# Mutating a minibinder against the copper chaperone PCu(A)C

The starting design is a helical minibinder of 65 residues, set against the copper chaperone PCu(A)C from Halieaceae. All structures and binding outcomes here come from computation, not from measurement.

Target: MQRWAARLGAGVLALAGQAAMAQGALELSDAWVRALPPGQPATAAYLVVHNTGSEPVTVEAASASGAGRVEMHDTLQEDGMSRMRQRHQVTVPAGDVLRFQPGGLHLMLLELEAMPPEGETVRLCLHSSEREHCIDAPVRRQAGVGHDHHGHH

Starting binder: MSEEEEEEEVKLTDEEKKLIKKWVEEGWKTGDVEEYKKKMKKEFKRGDRDLVMAAIIALGYFDEQ

Predicted structure:
């Protein structure tokens, strides 16, 4: 039985593994989509984005199931006024967390086929460089906790 | 300055946010979506995109409360 093949394989595998870890990795959590009364052609979605990598990651686009277009927007509060503006890209610093949350940064889901009803899910995806990161987002009328401690199970 | 994307926005006062939140809640209660859309269109005189932005601003503001 020949034992010399192990030295060649180890060197090649190590190089491939490190290259994969150099990519910025986004972990998505706490996602949800706001339900509005039926007949509205758009709504907002929210989530938490954690950049687990060592390099900044720039989100350049987003998509959502059932929406024709998704835009990133920010909401600002100024002396009794609220205003909204579009963000064409957002950057998550290395090791940092970016929150899409009510009253702040959010996804605008536009050109909806239909307003998703409360209790359903929408698949949200963020696009950075040539990578896609997706999460299933429950639909709610308002912000809330994403877990249930009731012992019915 | 050529930052038109940064200043494309809907602006609402605190009173407007309260009114819009009330209209959205009435739309849920009555199921009369067209009535609440009429109220929003009259108040803002803008297209459907601006009306949704106004609703999102108002609801987001009260979610922070």
């Amino acid at each position: 039985m020949q034992r010399w093949a192990a030295r060649l394989g180890a060197g090649v595998l190590a190089l491939a593994g490190q290259a994969a870890m150099a990519q910025g990795a986004l972990e998505l959590s706490d996602a949800w989509v706001r339900a509005l009364p039926p007949g509205q052609p758009a709504t907002a979605a929210y989530l938490v984005v954690h950049n687990t990598g060592s390099e900044p990651v720039t989100v350049e686009a987003a998509s959502a199931s059932g929406a024709g277009r998704v835009e990133m927007h920010d909401t600002l509060q100024e002396d009794g006024m609220s205003r909204m503006r579009q963000r064409h890209q957002v950057t998550v610093p290395a090791g940092d967390v970016l929150r899409f949350q009510p009253g702040g940064l959010h996804l605008m889901l536009l050109e909806l086929e239909a307003m998703p009803p409360e209790g359903e899910t929408v698949r949200l995806c963020l696009h950075s460089s040539e990578r896609e990161h997706c999460i299933d987002a429950p639909v709610r009328r308002q912000a809330g906790v994403g877990h249930d401690h009731h012992g019915h199970h | 300055m050529s930052e038109e994307e940064e200043e494309e926005e809907v602006k609402l006062t605190d009173e407007e946010k309260k009114l819009i939140k009330k209209w959205v809640e009435e739309g849920w209660k009555t199921g009369d979506v067209e009535e609440y859309k009429k109220k929003m269109k009259k108040e803002f005189k803008r297209g459907d995109r601006d009306l949704v932005m106004a609703a999102i601003i108002a609801l987001g503001y009260f979610d922070e409360q």

The binder's fourth helix lies across the target's strands, with Ile56 against target Thr43, Ala44, Met84, His106 and Met108, and Asp63 paired with target Arg34. Its second and third helices meet the loop around target Pro37, while binder residues 9 to 14 run alongside target residues 80 to 84. Each mutant is compared with the parent, the best design up to that point.

## Glu7 to Leu and Lys17 to Glu

For this variant, predicted affinity declines. Leu7 picks up target Arg85, but Glu17 gives up the lysine's packing and hydrogen bond with target Ser82. The shorter, acidic side chain may be unable to serve the same role.

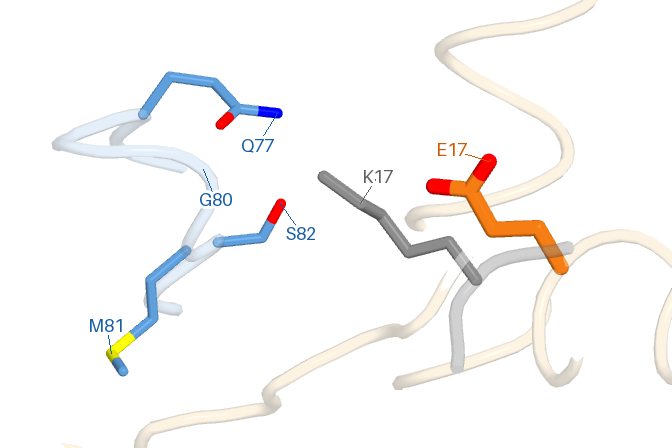
Lys17 to Glu near target Ser82, with the old side chain gray, the new one orange and target residues blue. Here and below, any dashes link polar atoms that lie close in one sampled model; the discussion ignores those that don't recur across predictions.

## Glu9 to Trp and Asp63 to Leu

The computed verdict on this pair is a probable impairment. Trp9 spreads over target Leu76 and residues 83 to 85, while Leu63 leaves the interface. Salt bridges to target Arg83 and Arg34 are lost, and although binder Glu64 takes over Arg34, that apparently does not compensate.

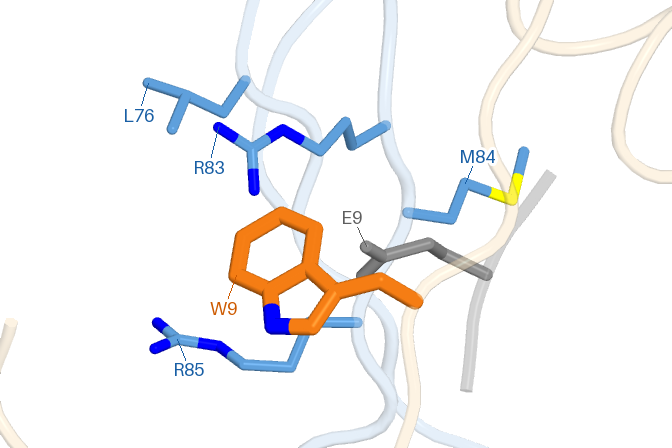
Glu9 to Trp beside target Leu76, Arg83, Met84 and Arg85.

## Glu5 to Ile and Ile57 to Phe

These mutations appear, in the model, to impair binding. Ile5 only grazes target His88. Phe57 extends its contacts to target Thr75 and Ser82, but binder Val10 loses its backbone hydrogen bond to target Met84, so the ring may crowd the neighboring loop.

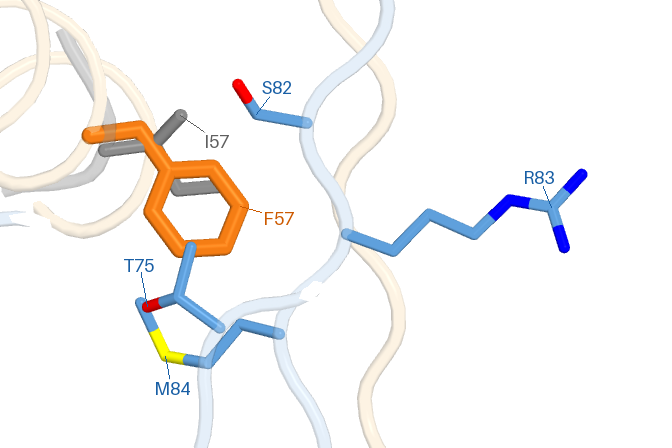
Ile57 to Phe among target Thr75, Ser82, Arg83 and Met84.

## Val33 to Asp and Ile56 to Leu

With these installed, the mutant is predicted to be a far inferior binder. Asp33 abandons target Pro37 and Pro38, whose nonpolar rings offer a charge little. Leu56, branched differently from isoleucine, loses target Met84 and His106.

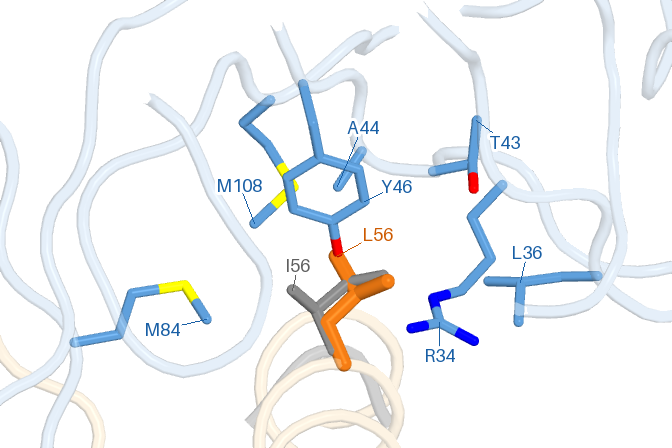
Ile56 to Leu near target Thr43, Ala44, Met84 and Met108.

## Lys37 to Arg and Tyr61 to Pro

Introducing this pair lowers the modelled affinity. Arg37 lacks the lysine's hydrogen bond to the backbone of target Gly39. Pro61 leaves target Gln77 and, having no amide hydrogen, may also distort the binder's fourth helix.

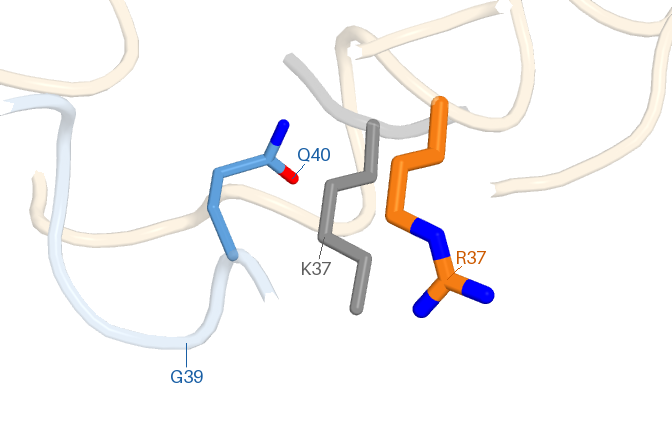
Lys37 to Arg beside target Gly39 and Gln40.

## Arg46 to Lys and Ile56 to Leu

For this variant, computed affinity falls. Binder position 46 has no lasting target contact with either residue. Leu56 reaches target Leu36 and keeps Met108 but loses Thr43, Ala44, Met84 and His106, again suggesting that shape matters here as well as hydrophobicity.

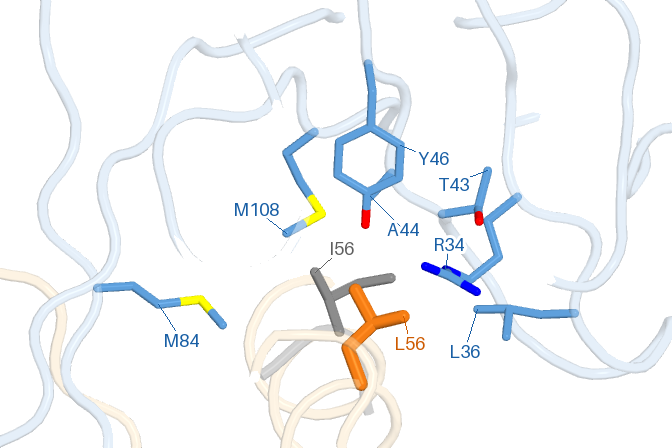
Ile56 to Leu near target Leu36, Thr43, Ala44 and Met108.

## Leu12 to Lys and Arg49 to Asp

The prediction here is a probable wash, and the parent stays. Lys12 preserves the hydrogen bond to target Ser82, which uses only backbone atoms. Asp49 sheds both a salt bridge with target Glu71 and a repulsion from target Arg69, changes that may cancel.

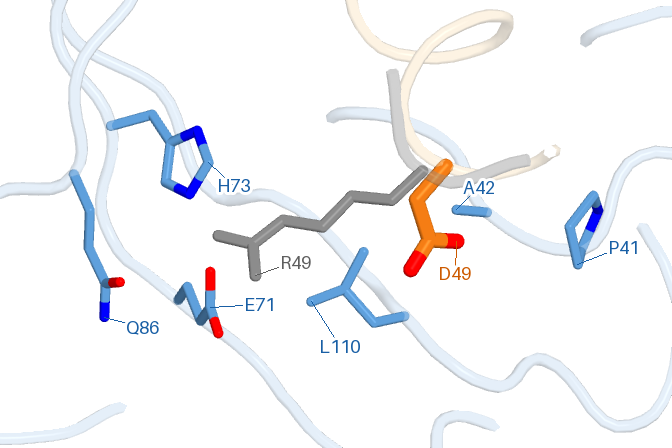
Arg49 to Asp near target Pro41 and Glu71.

## Trp28 to Glu and Asp63 to Tyr

This combination appears to weaken predicted binding. The broad ring of Trp28 covers target Ala35, Leu36, Pro37 and Arg141, whereas glutamate retains only Pro37. Tyr63 rests on target Pro102 and Ala143 but cannot form the salt bridge with Arg34.

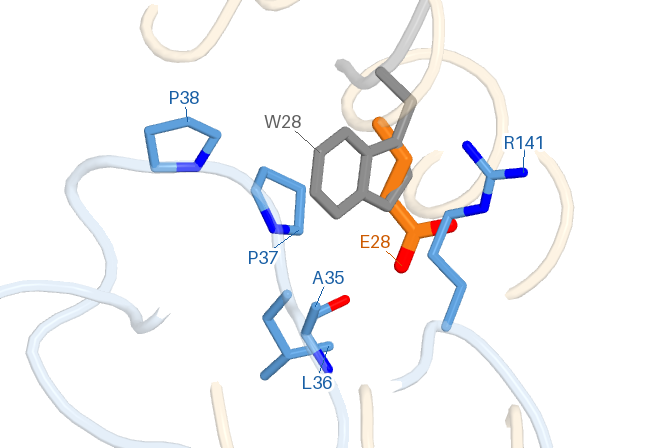
Trp28 to Glu beside target Ala35, Leu36, Pro37 and Arg141.

## Thr13 to Ser and Glu64 to Gln

With these in place, the mutant is expected to be a superior binder, and it becomes the parent. Ser13 still touches target Met81. Gln64 adds contact with target Gly103 and a hydrogen bond to the Pro102 backbone, plausibly because an amide can donate where a carboxylate cannot.

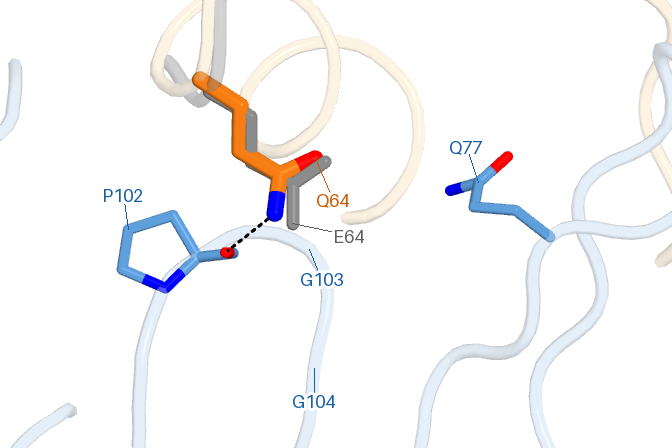
Glu64 to Gln beside target Pro102 and Gly103.

## Glu6 to Lys and Val52 to Ala

Introducing these raises predicted affinity, and both are carried forward. Binder position 6 stays clear of the target. Ala52 keeps target Ala42 and releases Pro41, while binder Ala55 and Ile56 now reach target Leu36. The smaller side chain may let the helix settle closer, even as backbone bonding to target Met84 is lost.

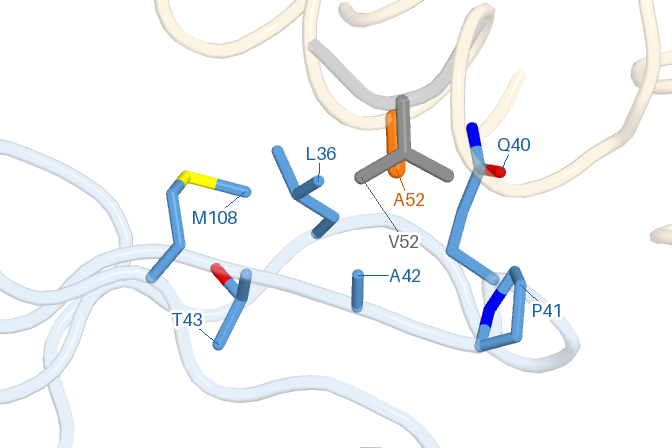
Val52 to Ala near target Leu36, Pro41 and Ala42.

## Tyr36 to Glu and Ala52 to Met

For this mutant, modelled affinity declines. In the parent, Tyr36 lies against target Pro37 and hydrogen bonds to Gln40; glutamate does neither. Met52 regains target Pro41, but binder Ala55 and Ile56 lose target Leu36, as though added bulk props the helix away.

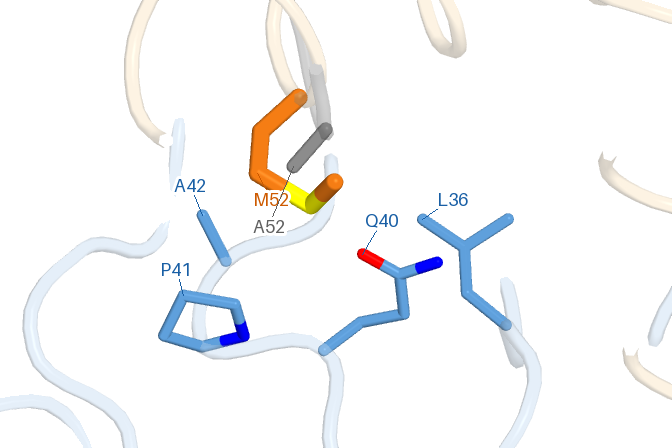
Ala52 to Met near target Leu36, Pro41 and Ala42.

## Asp48 to Asn and Leu59 to Ile

The computed result is a probable impairment. Asn48 still meets target Pro41, and Ile59 still meets target Arg34. Binder Tyr36 slips off target Pro37, but the contacts offer no clear explanation.

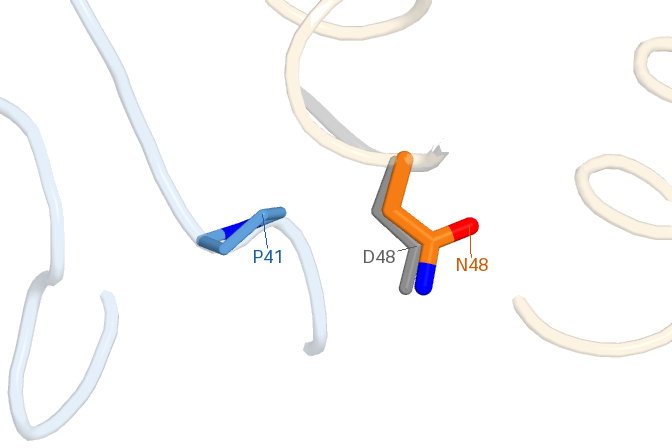
Asp48 to Asn beside target Pro41.

## Ala52 to Ile and Ile57 to Asn

These mutations appear to impair predicted binding severely. Ile52 touches target Pro41, and binder Ala55 again loses target Leu36. Asn57 hydrogen bonds to target Thr75 but gives up packing against Ser82 and Arg83, probably a poor trade beside the nonpolar Met84.

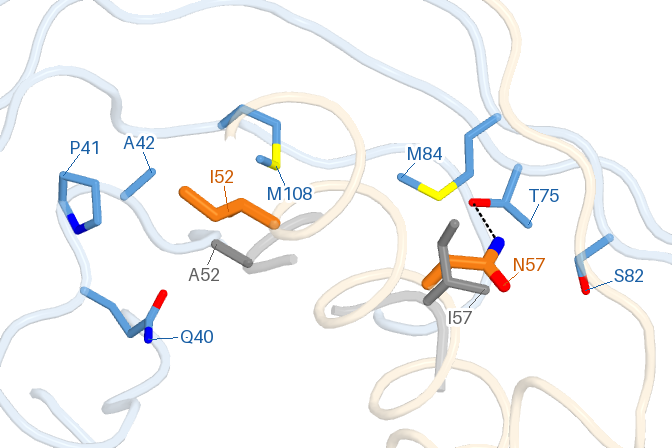
Ile57 to Asn and Ala52 to Ile with target Pro41, Ala42, Thr75 and Met84.

## Tyr36 to Gln and Leu59 to Asp

With this pair installed, the model predicts a much inferior binder. Gln36 loses target Pro37 and Gln40. Asp59 gains a salt bridge with target Arg34, but aspartate is a poor helix former and offers less nonpolar surface than leucine, which may offset the gain.

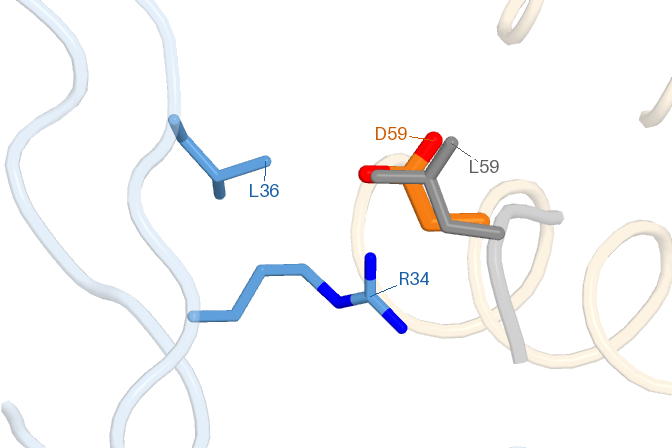
Leu59 to Asp near target Arg34 and Leu36.

## Leu12 to Phe and Ile56 to Asn

Introducing these sharply lowers computed affinity. Phe12 keeps the backbone bond to target Ser82. Asn56 hydrogen bonds to target Thr43 and the Ala44 backbone, but loses Arg34, Leu36, Met84 and Met108. Polar bonds seem a poor substitute for filling this hydrophobic patch.

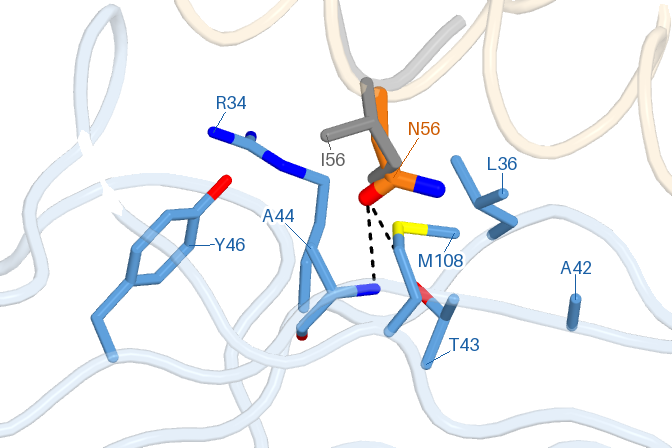
Ile56 to Asn among target Leu36, Thr43, Ala44 and Met108.

## Lys37 to Arg and Asp63 to Glu

For this variant, predicted affinity improves, making it the new parent. Arg37 now hydrogen bonds to the backbone of target Gly39, which the parent's lysine only brushes. The longer Glu63 keeps the salt bridge with target Arg34 while reaching Gln142 and bonding to the Ala143 backbone. The earlier setback with Arg37 may therefore have come from Pro61.

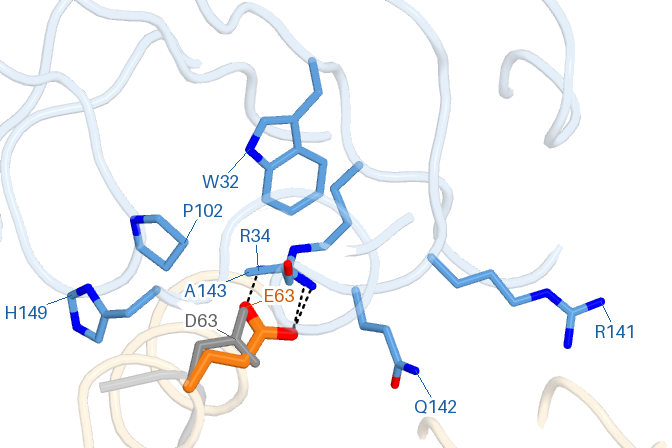
Asp63 to Glu near target Arg34, Gln142 and Ala143.

## Glu9 to Asp and Gly27 to Ala

The prediction is a probable improvement, and both mutations pass into the parent. Asp9 gives up the salt bridge with target Arg83, which seems dispensable. Ala27 adds a methyl group against target Pro37 and should steady its helix. Elsewhere, binder Trp28 gains target Pro38, and binder Arg49 pairs with target Glu111.

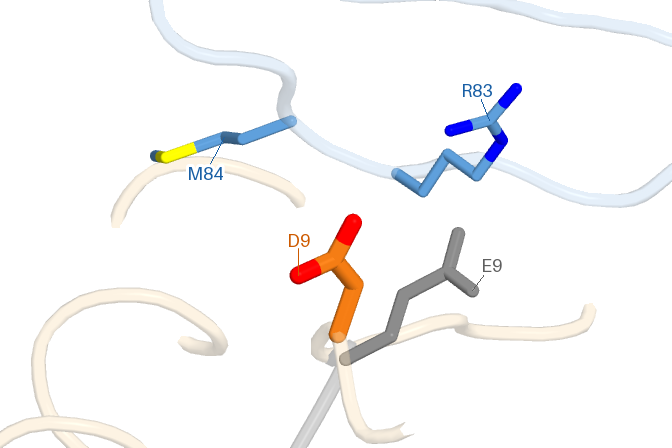
Glu9 to Asp beside target Arg83 and Met84.

## Ala55 to Phe and Tyr61 to Phe

This pair appears to impair modelled binding, so the parent stands. Phe61 keeps target Gln77. Phe55 extends from target Leu36 to Pro37 and Gln40, but binder Trp28 and Val33 lose target Pro38, and binder Tyr36 loses Pro37. The new ring may displace existing packing.

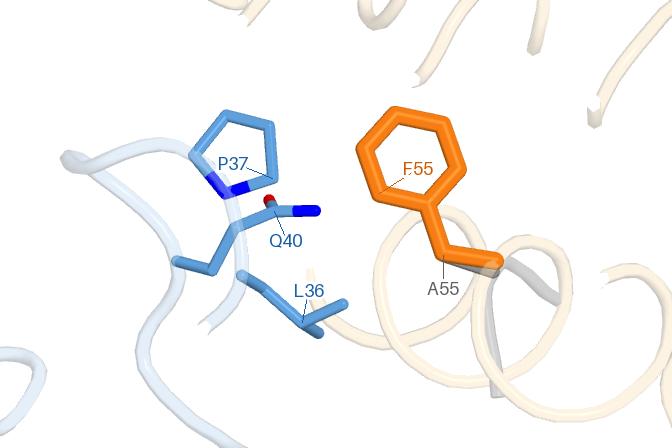
Ala55 to Phe beside target Leu36, Pro37 and Gln40.

## The resulting design

The best design carries Lys6, Asp9, Ser13, Ala27, Arg37, Ala52, Glu63 and Gln64. It is predicted to bind far better than the starting design, with a confidently modelled interface.

Final binder: MSEEEKEEDVKLSDEEKKLIKKWVEEAWKTGDVEEYRKKMKKEFKRGDRDLAMAAIIALGYFEQQ

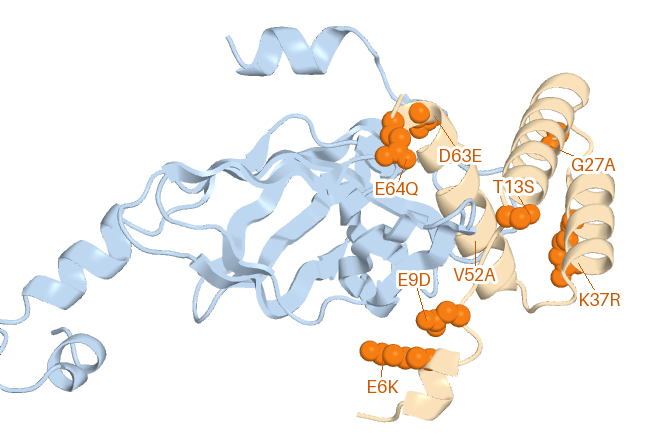
The final complex, with the target pale blue, the binder pale orange and side chains that differ from the start as orange spheres.

## What the target favors

Because the mutations come in pairs, individual preferences are inferences. The predictions favor a hydrophobic center, with binder Ile56 against target Leu36, Thr43, Ala44, Met84 and Met108, Ile57 beside target Met84, and Leu59 on target Arg34. Small alanines at binder positions 52 and 55 seem to let that helix sit close. The loop around target Pro37 and Pro38 suits nonpolar and aromatic cover from binder Ala27, Trp28, Val33 and Tyr36.

At the rim, the predictions favor an acid at binder position 63, preferably glutamate, for target Arg34, and glutamine at 64 near target Pro102 and Gly103. Binder residues 12 and 14 bond through their backbones to target Ser82 and Gly80, supported by binder Lys17.

The changes to avoid, on these predictions, are polar replacements in the hydrophobic center or over the prolines, leucine at binder position 56, extra bulk at 52, 55 or 57, proline at 61, and loss of the acid at 63.